# Fitting a minibinder to ribosome-binding factor A

The surface covered by the binder on ribosome-binding factor A from Thalassobaculum consisted of an exposed β-strand and the helices beside it. The binder, a 64-residue miniprotein, laid its fourth strand along the target's strand and rested its helix on a neighbouring target helix.

Target sequence: MADQTEVRNIIKAELSRRLDTVKIVAVNLTPQIDHDGSRALFINVVYDGKQEQLDVGQTTSMVRHIRPLLEEAGETAFPVFTYIAKSDLGNRSPEAA

Starting binder: ERVVATIAAESKGRRYYATLDEGNNVRLVVYDENGRKIDYVIQSRASEDPGKLLLELLASALAQ

This is the structural model for those sequences.
Amino acid sequence: MADQTEVRNIIKAELSRRLDTVKIVAVNLTPQIDHDGSRALFINVVYDGKQEQLDVGQTTSMVRHIRPLLEEAGETAFPVFTYIAKSDLGNRSPEAA
Amino acid sequence: ERVVATIAAESKGRRYYATLDEGNNVRLVVYDENGRKIDYVIQSRASEDPGKLLLELLASALAQ
Repeated sequence: MADQTEVRNIIKAELSRRLDTVKIVAVNLTPQIDHDGSRALFINVVYDGKQEQLDVGQTTSMVRHIRPLLEEAGETAFPVFTYIAKSDLGNRSPEAA
Repeated sequence: ERVVATIAAESKGRRYYATLDEGNNVRLVVYDENGRKIDYVIQSRASEDPGKLLLELLASALAQ
């Protein structure tokens, strides 16, 4: 079983490396069970920057980049990335998004 | 959130679903030829031009 802190750190490092036009502020994980019983990992990514600065070539392929790293760390759930601009959080802290 | 628009595409055995909802969330899901998800991305509250972003996500995925 993967340690959630280790998984978060792996994801944040890889996101920061690949999405270098914004600052990755927080990465929040929520394990979920889909309707068909399969496991998903919902990954909320809070970034400081404008949505237009995100590289869509990277965000649309991020699952394929990160999934092998998660599997090596023992996390086999399917990752679902949600990108949230820090400016859109209102009163929520980045760690609560 | 209620879906406002959906574009479905198929190319070389992969199926692509791009959706926009009432909250301006833009979503792309890609399935391989065996029906397994291989990509899944959401852009929350795409405020400047959600329709353009929808098309950009889909075009980027189709180019890969």

All structures were computed, and each effect came from comparing predicted interfaces rather than from measurement. Every variant was built on, and judged against, the baseline, meaning the best design up to that point.

## 1. Binder positions 40 and 47

Histidine in place of Tyr40, with lysine in place of Ser47, had a favorable predicted effect on binding. His40 still lay against the target's Phe78 and Val80 and added a backbone hydrogen bond to Phe81. Lys47 formed a salt bridge with the target's Asp88, where serine had made no lasting contact, although the binder's Lys37 lost its bridge to Asp34. Either mutation could have helped, and both entered the baseline.

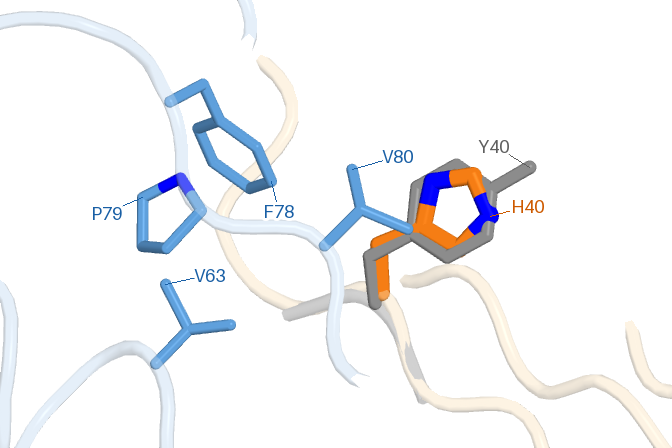
Histidine in place of Tyr40 near target Phe78 and Val80, with the old side chain gray, the new one orange and target residues blue. The close-ups each come from a single predicted structure, whose polar contacts are dashed; the text goes by what most predictions agree on, which may be fewer bonds.

## 2. Binder positions 40, 42 and 57

With serine in place of His40, threonine in place of Ile42 and methionine in place of Leu57, the binder likely ranked above the baseline. All three kept their predecessors' contacts, including the backbone bonds from position 42 to the target's Phe81 and Tyr83. The binder's Gln43 shifted partners, but the contacts offered no clear explanation. All three mutations were carried forward.

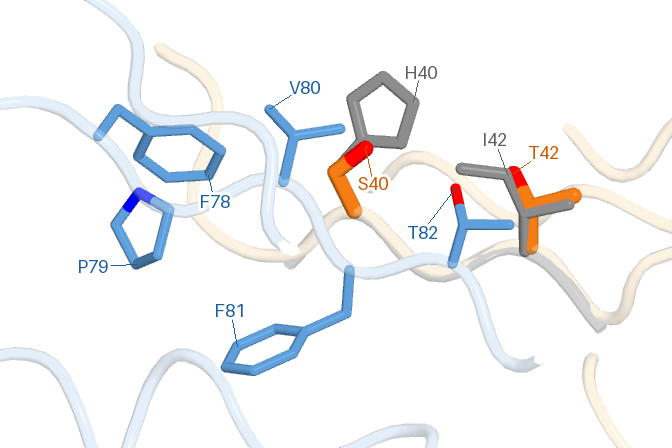
Serine in place of His40 and threonine in place of Ile42, beside target Phe78 through Thr82.

## 3. Binder positions 28, 43 and 57

Phenylalanine in place of Leu28, valine in place of Gln43 and valine in place of Met57 shifted predicted binding very unfavorably. Val43 touched the target's Gln51 but could not reproduce glutamine's hydrogen bonds to Tyr47 and Tyr83. Phe28 and Val57 still met the target's Thr60, while the binder's Val41 and Ser60 lost their contacts with it, suggesting a poorer fit against the helix.

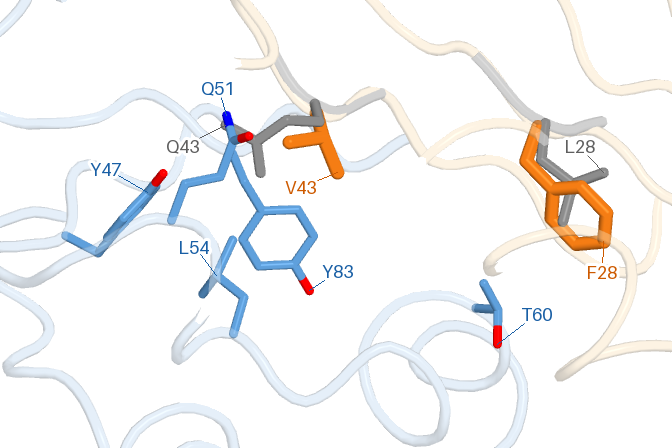
Valine in place of Gln43 and phenylalanine in place of Leu28, with target Tyr47, Gln51, Thr60 and Tyr83.

## 4. Binder positions 39, 40 and 43

Proline in place of Asp39, lysine in place of Ser40 and valine in place of Gln43 made the modelled binding far worse. The binder adopted a different pose, in which none of the three held a stable contact. Proline lacks a backbone NH and fits poorly in most strands, so it may have disturbed the pairing edge.

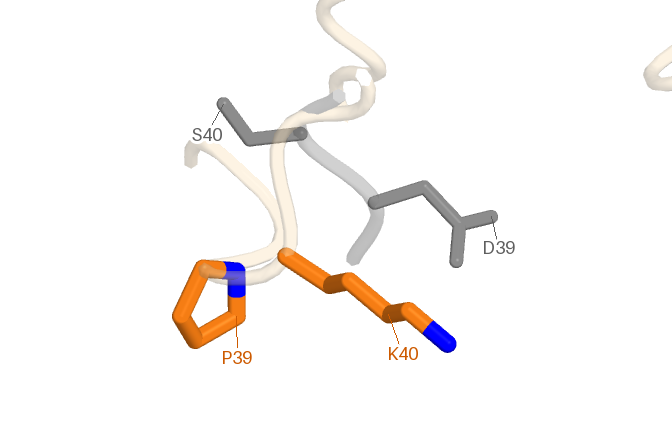
Lysine in place of Ser40 and proline in place of Asp39, with the old binder laid onto the new pose.

## 5. Binder positions 46 and 53

Calculations indicated that valine in place of Ala46, with glutamate in place of Leu53, was roughly neutral toward complex formation. Position 46 only grazed the target either way. Glu53 gained a hydrogen bond to the target's Gln51 while the binder's Lys47 lost one, possibly an even trade. The baseline was retained.

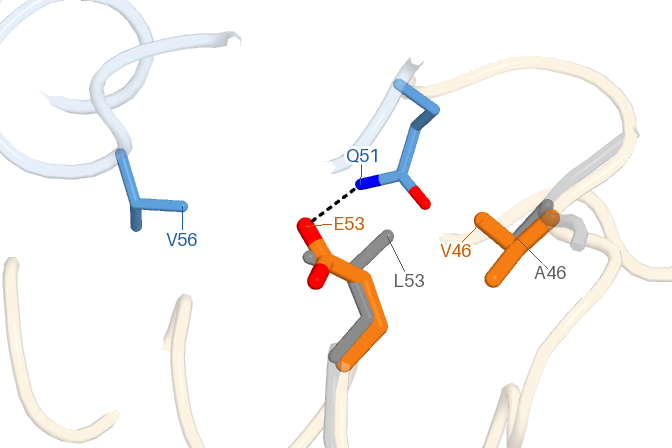
Glutamate in place of Leu53 and valine in place of Ala46, near target Gln51 and Val56.

## 6. Binder positions 14 and 28

The variant with phenylalanine in place of Arg14 and lysine in place of Leu28 was predicted to bind much less strongly. Removing Arg14 relieved a like-charge pairing with the target's Arg64. However, Lys28 replaced packing on the target's Thr60 with a bond to its backbone, and the binder's Ser60 and Gln64 lost their bonds to that threonine. A charge may have been unwelcome in this snug patch.

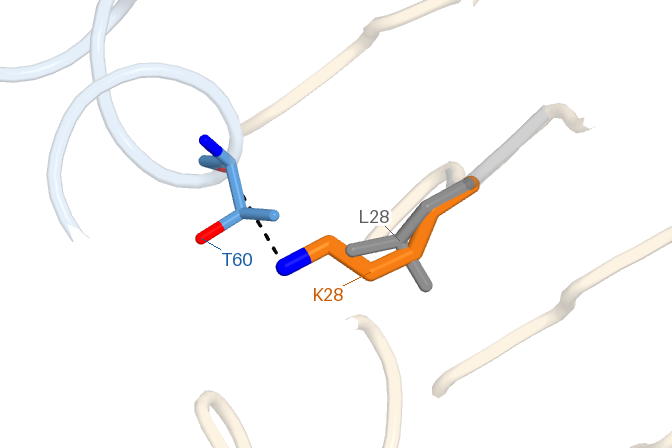
Lysine in place of Leu28, beside target Thr60.

## 7. Binder positions 40 and 44

Leucine in place of Ser40, with lysine in place of Ser44, had a strongly unfavorable predicted effect. The complex could not be modelled reliably, so no new contacts could be read. The serines had flanked the strand pairing, bonding through their backbones to the target's Phe81 and Tyr83, and larger side chains may have obstructed it.

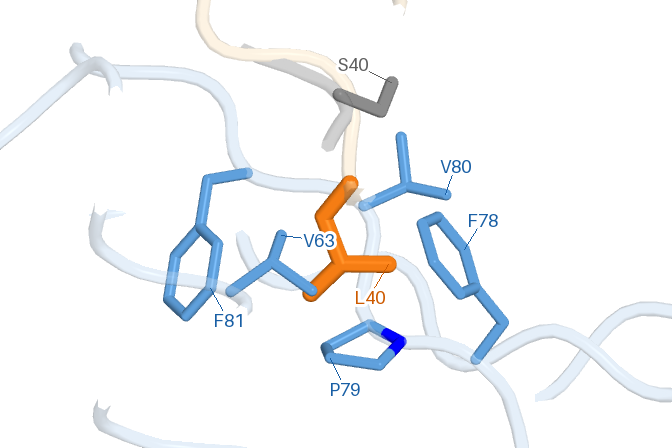
Leucine in place of Ser40, laid onto the earlier pose near target Phe78, Val80 and Phe81.

## 8. Binder positions 43 and 45

With asparagine in place of Gln43 and leucine in place of Arg45, the binder likely ranked far below the baseline. Asparagine, one carbon shorter, lost glutamine's hydrogen bonds and only brushed the target's Gln51, Leu54 and Tyr83. Leu45 still touched the target's Asp88 but offered it no positive charge. Both losses plausibly mattered.

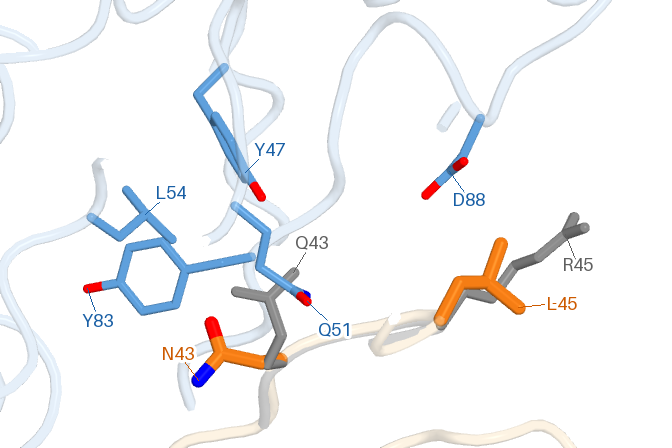
Asparagine in place of Gln43 and leucine in place of Arg45, with target Gln51, Leu54, Tyr83 and Asp88.

## 9. Binder positions 41 and 47

Alanine in place of Val41 and glutamate in place of Lys47 shifted predicted binding sharply downward. Alanine was too small to maintain valine's packing on the target's Thr59, Thr60 and Tyr83. Glu47 exchanged a salt bridge for probable repulsion from the target's Glu52 and Asp88.

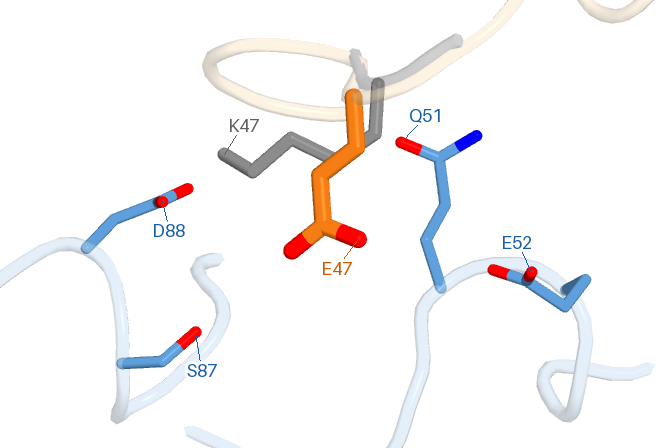
Glutamate in place of Lys47, near target Glu52 and Asp88.

## 10. Binder positions 40 and 47

Isoleucine in place of Ser40, with histidine in place of Lys47, made the computed binding far worse. Ile40 kept serine's contacts, and His47 replaced the salt bridge to the target's Asp88 with a hydrogen bond and packing. These modest differences did not explain so large a drop.

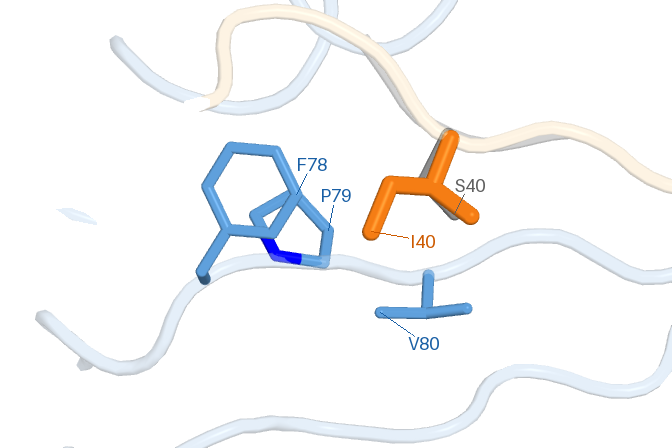
Isoleucine in place of Ser40, beside target Phe78, Pro79 and Val80.

## 11. Binder positions 53 and 64

Calculations indicated that phenylalanine in place of Leu53, with glutamate in place of Gln64, disfavored complex formation. Phe53 packed more closely on the target's Gln51 and Val56. Glu64 gained a salt bridge to the target's Arg64 but lost bonds to Gly57 and Thr60. The binder's Met57 also left Val56, so the helix may have been slightly displaced.

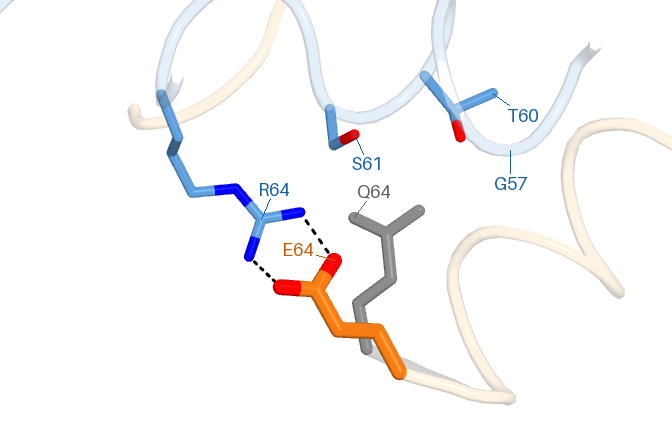
Glutamate in place of Gln64, near target Gly57, Thr60 and Arg64.

## 12. Binder positions 14 and 42

The variant with glutamine in place of Arg14 and isoleucine in place of Thr42 was expected to bind less strongly. Gln14 removed the like charge near the target's Arg64, and Ile42 preserved the backbone bonds and the packing on Thr82. The contacts left the decline unexplained.

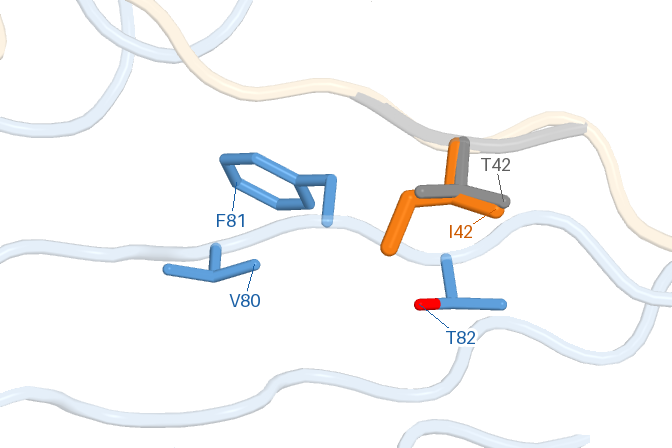
Isoleucine in place of Thr42, beside target Val80, Phe81 and Thr82.

## 13. Binder positions 45 and 47

Tyrosine in place of both Arg45 and Lys47 had a strongly unfavorable predicted effect. Neither ring made more than a glancing contact, and the salt bridge to the target's Asp88 disappeared. The binder's Gln43 also lost its partners, suggesting that the altered loop unsettled the adjoining strand.

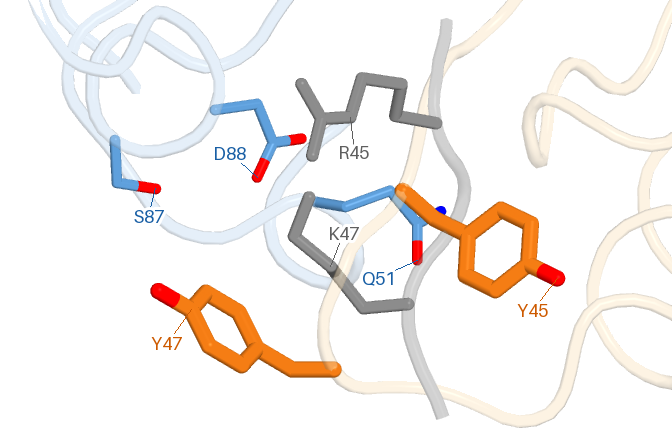
Tyrosines in place of Arg45 and Lys47, near target Gln51, Ser87 and Asp88.

## 14. Binder positions 39 and 43

With serine in place of Asp39 and isoleucine in place of Gln43, the binder likely ranked above the baseline. Ser39 exchanged a salt bridge with the target's Arg64 for a hydrogen bond to the Thr60 backbone. Ile43 gave up glutamine's hydrogen bonds but packed against the target's Gln51, Leu54, Thr59 and Tyr83, apparently filling a pocket that valine and asparagine had not. The binder's Ser44 and Arg45 gained backbone bonds to Gln51. Both mutations joined the baseline.

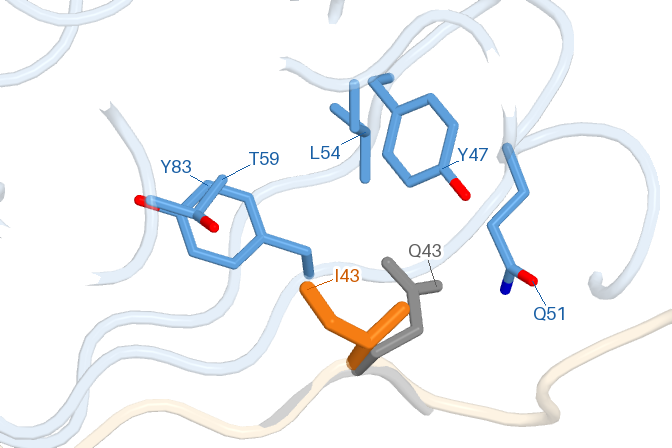
Isoleucine in place of Gln43, among target Gln51, Leu54, Thr59 and Tyr83.

## 15. Binder positions 56 and 64

Valine in place of Glu56 and glutamate in place of Gln64 left predicted binding about where it was. The new valine packed on the target's Val56, and Glu64 again traded hydrogen bonds for a bridge to the target's Arg64. The binder's Ile43 lost some packing, perhaps offsetting any gain. Neither mutation was kept.

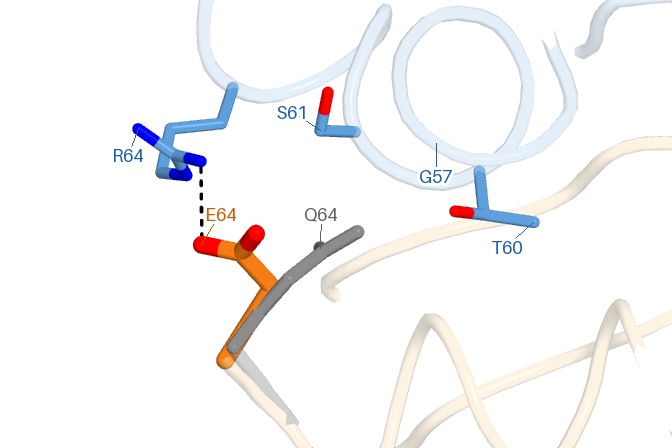
Glutamate in place of Gln64, with target Gly57, Thr60, Ser61 and Arg64.

## 16. Binder positions 40, 48 and 60

Asparagine in place of Ser40, glycine in place of Glu48 and alanine in place of Ser60 made little difference to modelled binding. Asn40 preserved the strand pairing and reached the target's Phe78. Gly48 removed a like charge near the target's Glu52, while Ala60 lost the hydrogen bond to Thr60. Gains and losses may have cancelled, and the baseline stood.

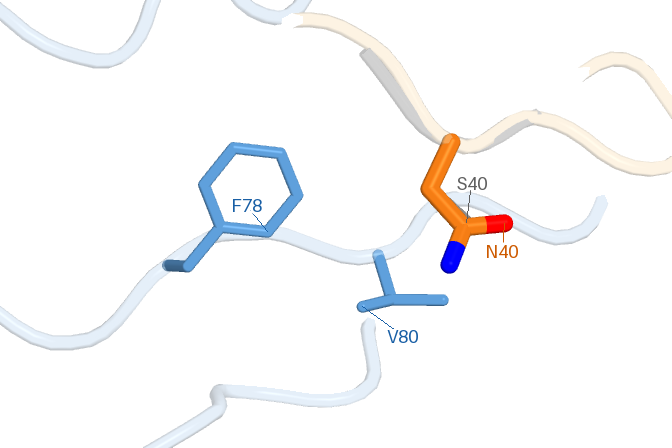
Asparagine in place of Ser40, beside target Phe78 and Val80.

## 17. Binder positions 39, 42 and 47

Calculations indicated that aspartate in place of Ser39, isoleucine in place of Thr42 and threonine in place of Lys47 disfavored complex formation. Asp39 regained its bridge to the target's Arg64, but Thr47 exchanged the Asp88 bridge for a hydrogen bond to Glu52. Ile42 kept threonine's contacts. The binder's Ile43 slipped from the target's Leu54 and Thr59, which may have contributed.

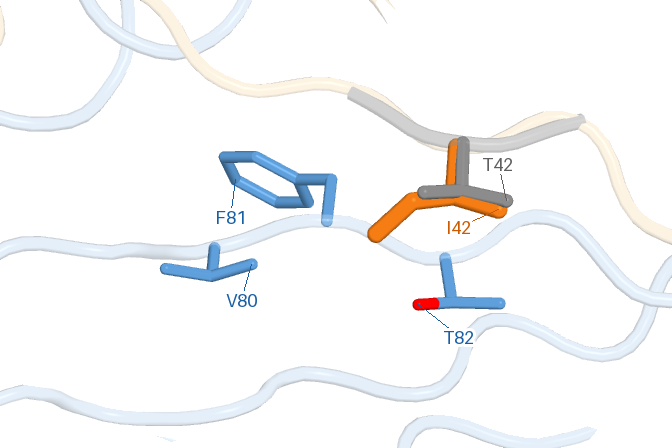
Isoleucine in place of Thr42, with target Val80, Phe81 and Thr82.

## 18. Binder positions 38 and 47

The variant with valine in place of Ile38 and serine in place of Lys47 was predicted to bind about as strongly as the baseline. Position 38 stayed peripheral. Ser47 lost the bridge to the target's Asp88 but bonded to Glu52, suggesting that the bridge was dispensable here. Neither mutation was kept.

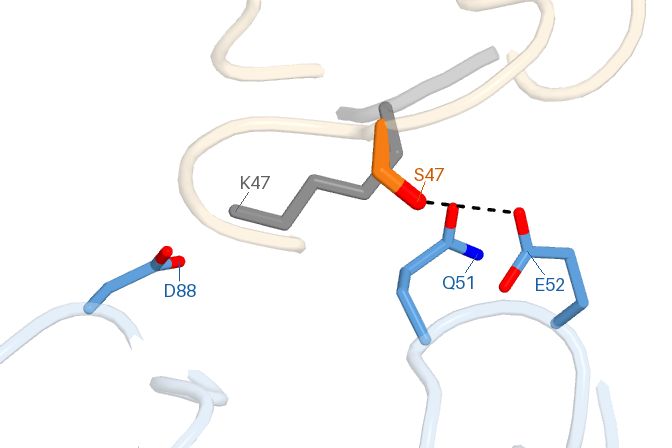
Serine in place of Lys47, near target Gln51, Glu52 and Asp88.

## The overall best design

Variant 14 was the best design, with a confidently modelled interface and far better predicted binding than the start. It carried six mutations: Ser39, Ser40, Thr42, Ile43, Lys47 and Met57.

Final binder: ERVVATIAAESKGRRYYATLDEGNNVRLVVYDENGRKISSVTISRAKEDPGKLLLEMLASALAQ

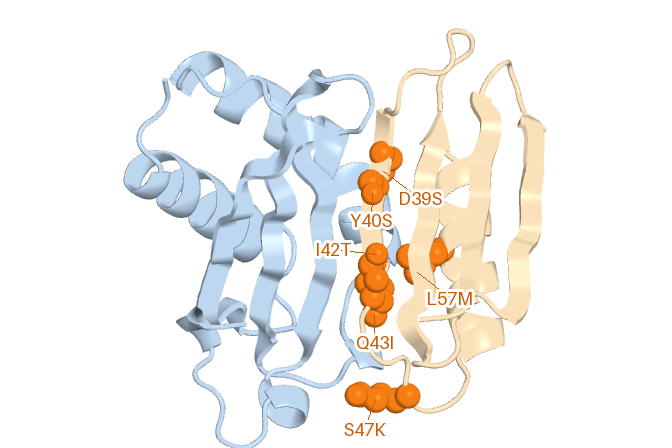
The final complex, with the target pale blue, the binder pale orange and side chains that differ from the start as orange spheres.

## What this target wants

Because mutations always came in groups, the preferences of single positions remained inferences. The predictions favored an intact binder strand from positions 40 to 44, paired through its backbone with the target's Phe81 and Tyr83. Along it, they favored valine at 41 and isoleucine at 43, hydrophobic side chains large enough to pack around the target's Thr59 and Tyr83. Small polar residues suited the positions alongside: serine at 39 and 44, serine or asparagine at 40, and threonine at 42.

Against the target's Val56 and Thr60, the favored arrangement combined Leu28 and Met57 for packing with Gln64 for hydrogen bonding. Near the target's Asp88, it placed Arg45 and Lys47, although serine was tolerated at 47.

The predictions argued against proline in the pairing strand, leucine, isoleucine or lysine at 40, shortened side chains at 41 or 43, replacing Leu28 with lysine or phenylalanine, and acidic or aromatic residues at 47. Variants that added a salt bridge to the target's Arg64 brought no predicted gain.